# A nanobody against a bacterial SCP2 domain-containing protein

A phenylalanine among methionines marks the binding site on this target, a bacterial SCP2 domain-containing protein. Every structure and binding effect described here comes from computed models of the complex, and none from measurement.

Target sequence: MGKHEDADLILKLYDLRRETVMREARNWLFTFNPTGIQDVMEVMMGEHSGHFRMVISYWDMACAMVVNGAIDEELFNQTNGEHMFVYMKVEPVLQEIRAMFDNPEFLKNLETVVKRMPNIETRIASMRARMSKFAEMRAAKAQAAATA

Starting nanobody (VHH): DVQLVESGGGLVQAGGSLRLSCAASGFAIRDAVMYWGRQAPGKGREWVSGINKDEDITAYASSVKGRFTISRDNAKNTLYLQMNNLKPEDTALYYCAKPKSEDAIDLFEFFDLYWGQGTQVTVSS

This is the structural model for those sequences.
Amino acid sequence: MGKHEDADLILKLYDLRRETVMREARNWLFTFNPTGIQDVMEVMMGEHSGHFRMVISYWDMACAMVVNGAIDEELFNQTNGEHMFVYMKVEPVLQEIRAMFDNPEFLKNLETVVKRMPNIETRIASMRARMSKFAEMRAAKAQAAATA
Amino acid sequence: DVQLVESGGGLVQAGGSLRLSCAASGFAIRDAVMYWGRQAPGKGREWVSGINKDEDITAYASSVKGRFTISRDNAKNTLYLQMNNLKPEDTALYYCAKPKSEDAIDLFEFFDLYWGQGTQVTVSS
């Protein structure tokens, strides 16, 4: 009974994120590397505020459906992975955001689903290491180009 | 009937100081996160500083950190920005802002802002 409905919801979620502005937002997120609340405030008041809002509200909504049992969690995690990447990007500043706005529930659904994923601490640590190495390689390439 | 009226702008030499004020009406500033933003000629609006409801968290854009201080006087319903060691690149129209809702269920409503009219700051070299 619920399996076809769950699959339909996952396909609808997929279709929603194919939208052009959502694709732009997802691409922008690769460049977002916050180190403190100031980076969040600058984004929210700048040209990428809509991109930030779209990506994180989309995944928190999708995860709310999982948390409330509207979508099977195993199927959701087998057919999606981007929510883990989104969580990794915002996690360094998440507690500061919650404190600044007195909103302890900010991205709670996303956090809950991601933290329940198997081996999540190791997977996030590995993903951070790859992103840091990629950033170092890009910086070294840019430095070499400037001195050539 | 939310209204934000900035004042205290003007022409100042590099290295000088100004204190901006934002008189608020239609709400109590003690109940809101409050912001300063600015817009330089030919550029988009950028965030400058923010202060939370309890005043225990203040945050600053990296370009102004250590030089600018945000504060408020809840009894006067007024937000302040003390600007020290001003530089020509600080030249901009300065705005105060507040979220349209203090108790939004959706966090992003805290980034839906009322803005003031702005006060011009011009820093000559």

Residues are numbered sequentially along each chain, without an antibody scheme. That phenylalanine, target Phe101, forms a hydrophobic surface with target Met41, Met44, Met45 and Met100. The binder covers it with its CDR loops and framework residues Trp47 and Trp115. Each candidate is made from, and compared with, the best design so far, called the parent.

## CDR2 and the base of CDR3

Q: What does G50W do in CDR2?

A: It is expected to reduce affinity. Gly50 only grazes target Met100, while tryptophan lies against both Met100 and Met41. However, binder Val33 loses target Phe101 and binder Asn52 loses Met100, suggesting that the large ring displaces its neighbours.

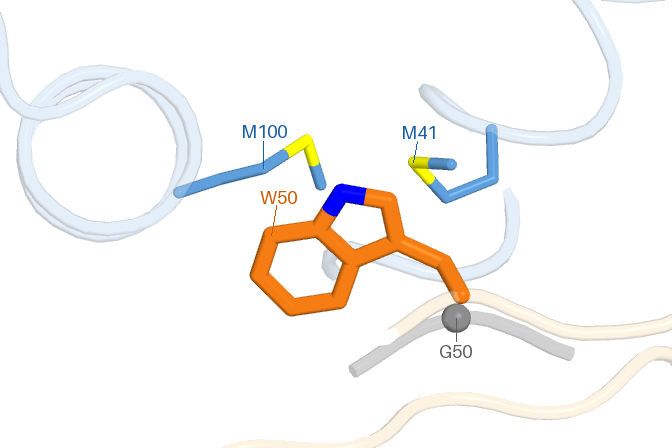
G50W beside target Met41 and Met100, with the old side chain gray, the new one orange and target residues blue. In every panel, a dashed line is a polar contact in that particular model; the discussion ignores those that don't recur across predictions.

Q: How does L113D, at the base of CDR3, fare?

A: Computed binding is about level, and the parent stays. Aspartate gives up leucine's contact with target Met45, and binder Phe111 leaves target Phe101. Since a charged residue is tolerated, the leucine contact seems to contribute little.

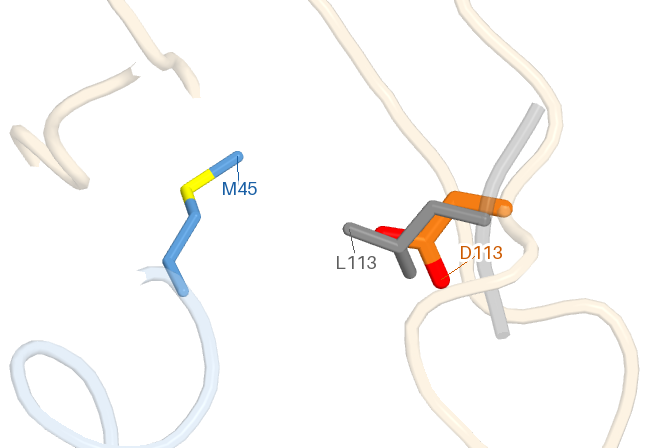
L113D beside target Met45.

Q: What about N52M in CDR2 together with L113W?

A: The predicted effect is strongly negative. In the parent, Asn52 touches target Met100 and Leu113 touches target Met45. With both enlarged, the binder cannot be placed reliably, so there are no new contacts to explain the loss.

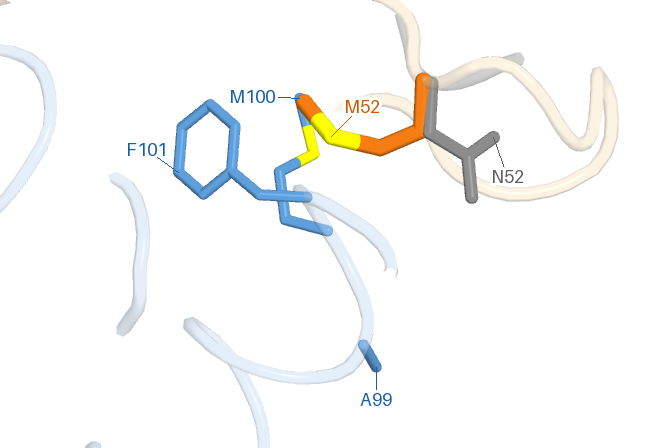
N52M laid onto the parent's pose, near target Ala99, Met100 and Phe101.

## CDR3 and the neighbouring loops

Q: What follows from A104P in CDR3?

A: Computed binding goes up, and this candidate becomes the parent. Neither alanine nor proline holds a steady target contact here. Nearby, though, the binder's Ile105 backbone gains a hydrogen bond to target Asn103, and Phe111 reaches target Met45. Proline restricts backbone rotation, so it may favor a loop shape that presents these neighbours well.

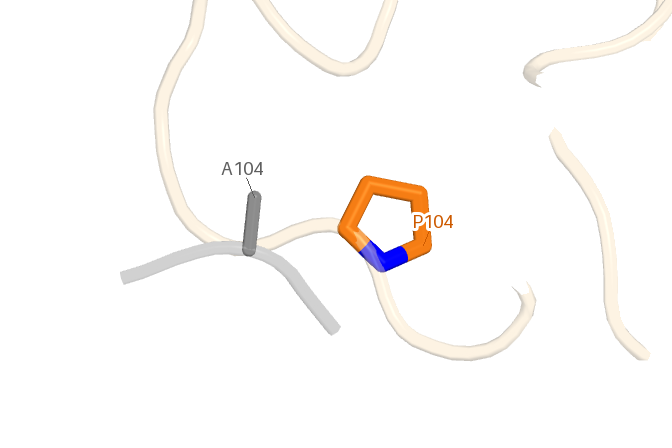
A104P, with no target residue near enough to be drawn.

Q: How does F110I in CDR3 compare?

A: The predicted effect is negative. Isoleucine still meets target Phe101, but binder Leu107 loses that residue, and Phe108 loses target Met44 and Ile56. New CDR1 contacts do not compensate. The cost may lie in disturbed packing along the loop.

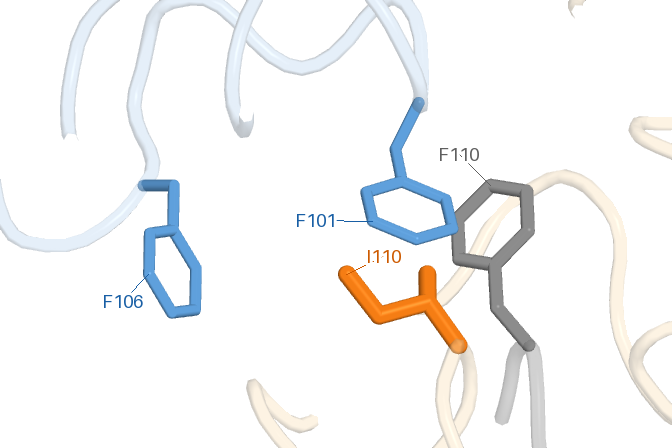
F110I near target Phe101 and Phe106.

Q: What happens with I57P in CDR2 and L107M in CDR3?

A: The pair is expected to reduce affinity. Position 57 keeps target Ala99 but loses Met100, while position 107 keeps target Phe106 but loses Ile97 and Phe101. Binder Asn52 gains hydrogen bonds to the target backbone, and Ile105 loses its bond to target Asn103. Hydrophobic packing thins at both substituted positions, so either could be responsible.

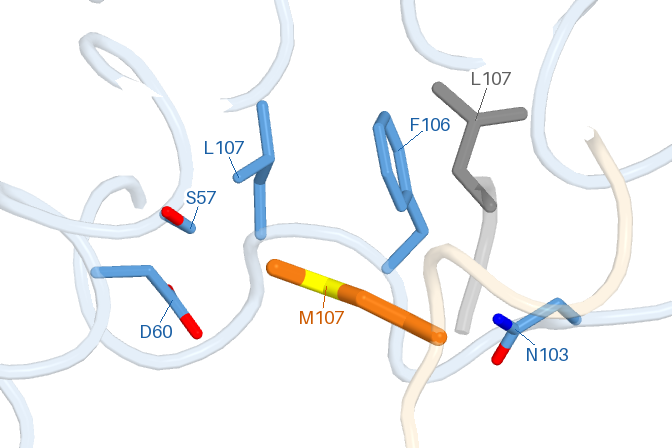
Binder L107M, with the parent laid onto the new pose, near target Ser57, Asp60, Asn103, Phe106 and Leu107.

Q: And N52T combined with F111N in CDR3?

A: The predicted effect is roughly neutral, so neither is kept. Asparagine abandons Phe111's contacts with target Met41, Met44, Met45 and Phe101. The binder shifts, Thr52 touches target Ala99 as well as Met100, and binder Tyr35 hydrogen-bonds to the Met100 backbone. Such gains may offset the missing ring.

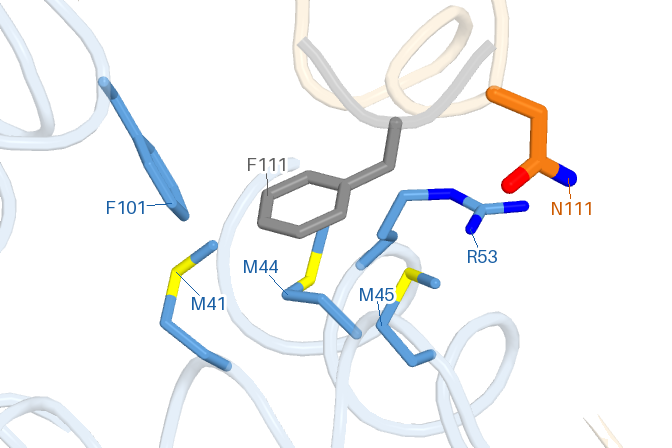
F111N among target Met41, Met44, Met45, Arg53 and Phe101.

Q: What does F111I do alone?

A: Computed binding goes down. Isoleucine holds none of the ring's contacts, the binder moves, and Phe108 loses target Met44. Although hydrophobic, this shorter, branched side chain probably cannot reach across the methionine patch.

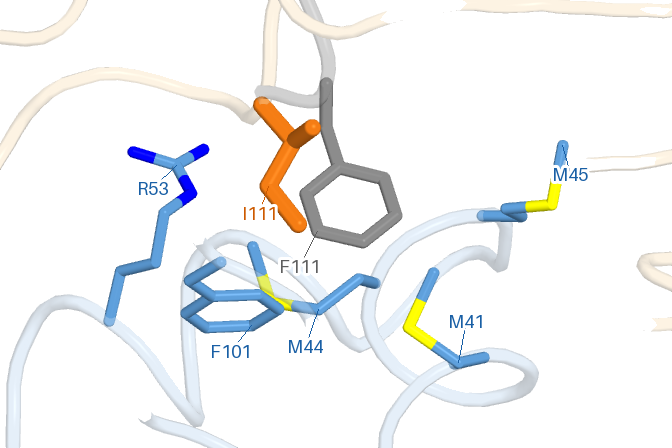
F111I with target Met41, Met44, Met45, Arg53 and Phe101.

Q: How do I57L and the CDR3 substitution I105S fare together?

A: They are expected to reduce affinity. Leu57 preserves the contacts with target Ala99 and Met100, but Ser105 lacks the backbone hydrogen bond to target Asn103. As the binder resettles, Leu107 leaves target Phe101 and Phe108 leaves target Met44 and Ile56. These losses hint at CDR3, though the pair cannot settle which substitution matters.

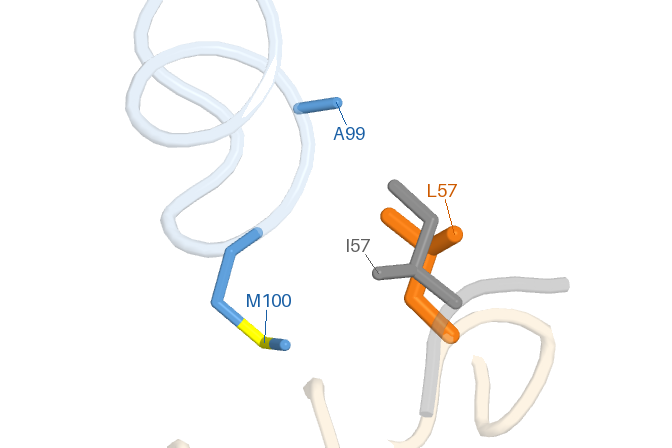
I57L beside target Ala99 and Met100.

Q: What is the effect of N52L?

A: Computed binding goes down sharply. Asn52 rests against target Met100 in the parent, whereas the leucine candidate has no dependable placement. The two side chains are similar in size, so polarity may matter here, although contacts cannot confirm it.

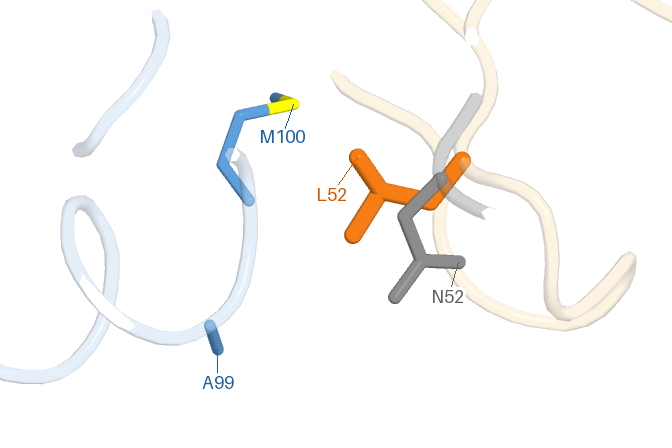
N52L near target Ala99 and Met100.

Q: What comes of Y35W in CDR1?

A: The predicted effect is negative. Tryptophan keeps target Met41 and trades Met45 for Phe101. The binder shifts, separating Trp47 from target Glu42, Ile57 from target Met100 and Ile105 from target Asn103. The wider ring seems to fit only at the expense of other contacts.

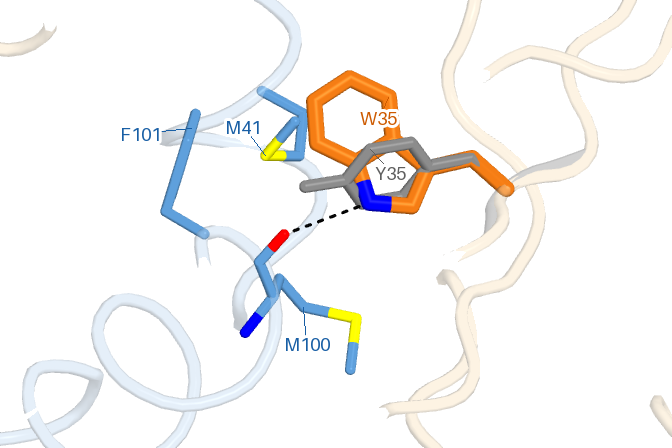
Y35W, with the parent laid onto the new pose, near target Met41, Met100 and Phe101.

Q: What if N52I is paired with F110L?

A: This is expected to reduce affinity greatly. Ile52 touches target Phe101 in addition to Met100, and Leu110 retains Phe101, but Val33 loses that residue and Ile57 loses target Ala99. These modest changes hardly explain so large a drop, though it fits the earlier results with hydrophobic residues at position 52.

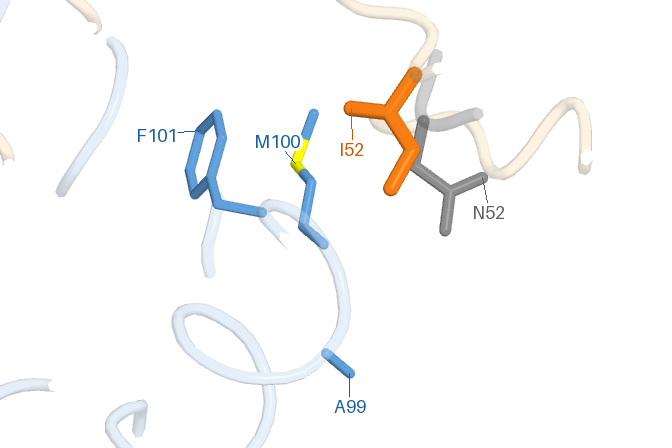
N52I beside target Ala99, Met100 and Phe101.

## CDR3 and the target surface around Arg53

Q: What does I105S do by itself?

A: Computed binding goes down. The backbone hydrogen bond to target Asn103 passes from position 105 to Pro104. Once more, Leu107 loses target Phe101 and Phe108 loses target Met44 and Ile56, so serine alone suffices for these losses. Isoleucine's side chain probably helps by shaping the loop.

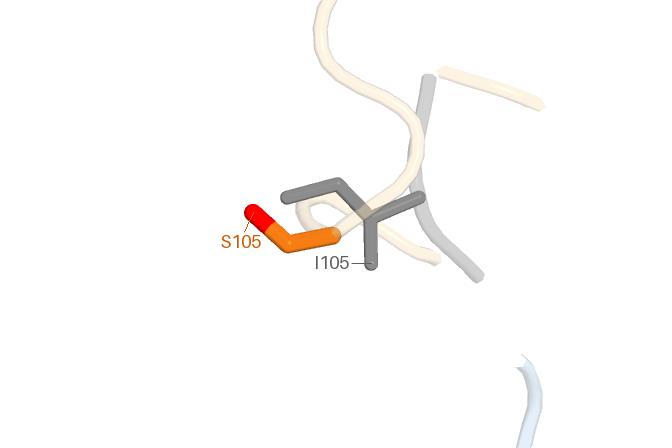
I105S, with the parent laid onto the new pose and no target residue near enough to be drawn.

Q: How does the candidate with F108K and F110V compare?

A: The predicted effect is negative. Phe108 lies against target Met44, Arg53 and Ile56, whereas lysine merely brushes Arg53. Val110 keeps target Phe101, but other CDR3 contacts fall away. A positive charge likely suits the arginine's surroundings less than a flat ring does, though valine may share the blame.

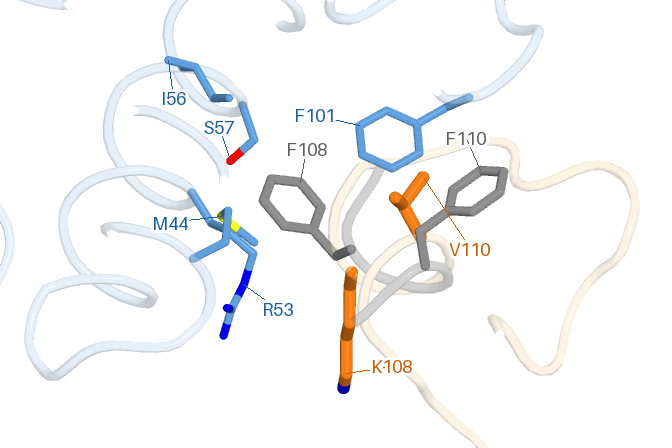
F108K and F110V with target Met44, Arg53, Ile56, Ser57 and Phe101.

Q: How about E109I with F110R?

A: The pair is expected to enhance affinity, and both join Pro104 in the parent. Glu109 has no steady target contact, but the Ile109 backbone hydrogen-bonds to target Arg53. Arg110 gives up target Phe101 and finds no lasting partner.

The binder shifts, and Val33 trades target Phe101 for Met100 and Asp102, while Tyr35 leaves target Met45 and hydrogen-bonds to the Met100 backbone. The benefit plausibly comes from this new seating, and neither substitution can be credited alone.

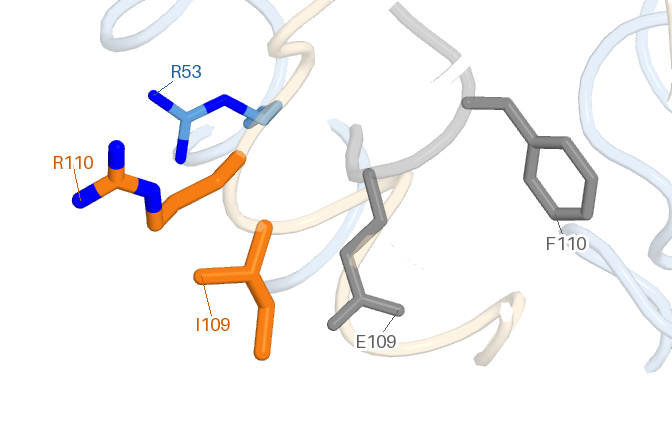
E109I and F110R near target Arg53, with the earlier binder laid onto the new pose.

Q: What results from I57V and F108L?

A: Computed binding goes down. Valine keeps the contact with target Ala99, while leucine loses Phe108's hold on target Met44, Arg53, Ile56 and Phe106. The missing ring is the likelier cause, although it is not tested separately.

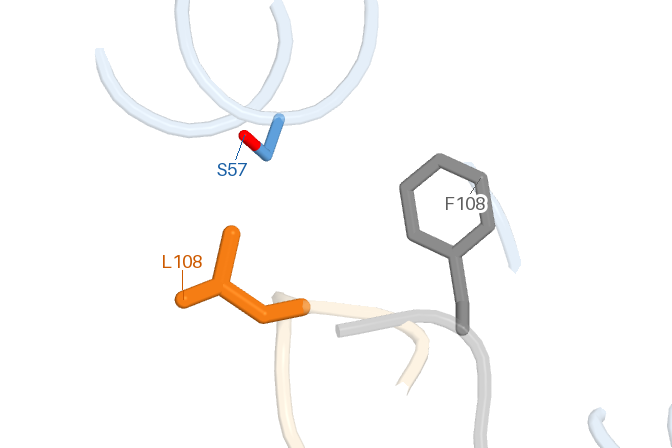
F108L near target Ser57, with the parent laid onto the new pose.

Q: What does F111P bring?

A: The predicted effect is strongly negative. Proline touches only target Arg53, leaving the methionines and target Phe101. The binder moves, undoing Val33's new contacts and Tyr35's hydrogen bond. Besides removing the ring, proline may force an unsuitable bend on the loop.

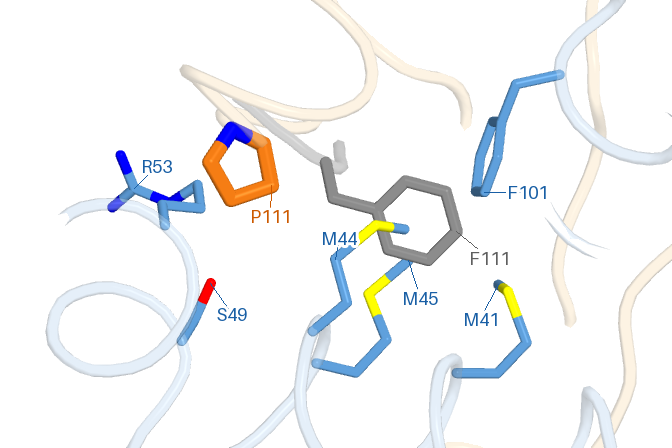
F111P among target Met41, Met44, Met45, Ser49, Arg53 and Phe101.

Q: How does F111W fare?

A: It is expected to reduce affinity. Tryptophan keeps target Met41, Met44 and Phe101, swaps Met45 for Arg53, and hydrogen-bonds to the Met44 backbone. Yet the framework loses backbone hydrogen bonds from Trp47 to target Glu42 and from Ser62 to target Gln38. The extra bulk may ease the framework away.

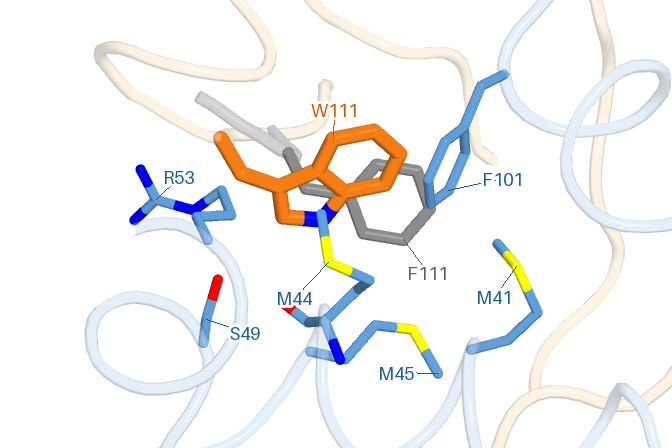
F111W with target Met41, Met44, Met45, Ser49, Arg53 and Phe101.

## The whole interface

The best design carries A104P, E109I and F110R. Its computed binding is far better than the starting nanobody's, and its interface is modelled with confidence.

Final sequence: DVQLVESGGGLVQAGGSLRLSCAASGFAIRDAVMYWGRQAPGKGREWVSGINKDEDITAYASSVKGRFTISRDNAKNTLYLQMNNLKPEDTALYYCAKPKSEDPIDLFIRFDLYWGQGTQVTVSS

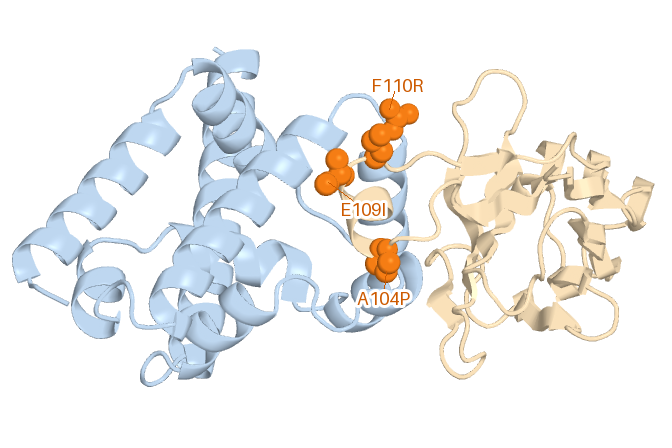
The final complex, with the target pale blue, the binder pale orange and side chains that differ from the start as orange spheres.

The predictions favor aromatic side chains sized to fit the hydrophobic surface. Binder Phe111 spans target Met41, Met44, Met45 and Phe101, while Phe108 covers target Met44, Arg53, Ile56 and Phe106. Tyr35 and Trp47 both meet target Met41 and Met100, and Leu107 adds packing against target Phe101. Polar links complete the fit: Tyr35 bonds to the target backbone, the binder backbone at positions 47, 62 and 109 bonds to target Glu42, Gln38 and Arg53, and Lys53 forms a salt bridge with target Asp102.

They also favor residues that appear to position CDR3, namely Pro104, Ile105 and the pairing of Ile109 with Arg110, along with glycine at binder position 50 and a small polar residue at 52. They argue against tryptophan at 35, 50 or 111, hydrophobic residues at 52 and aliphatic replacements at 110. The rings at 108 and 111 are best kept, as only F111N alongside N52T removes one without a predicted cost.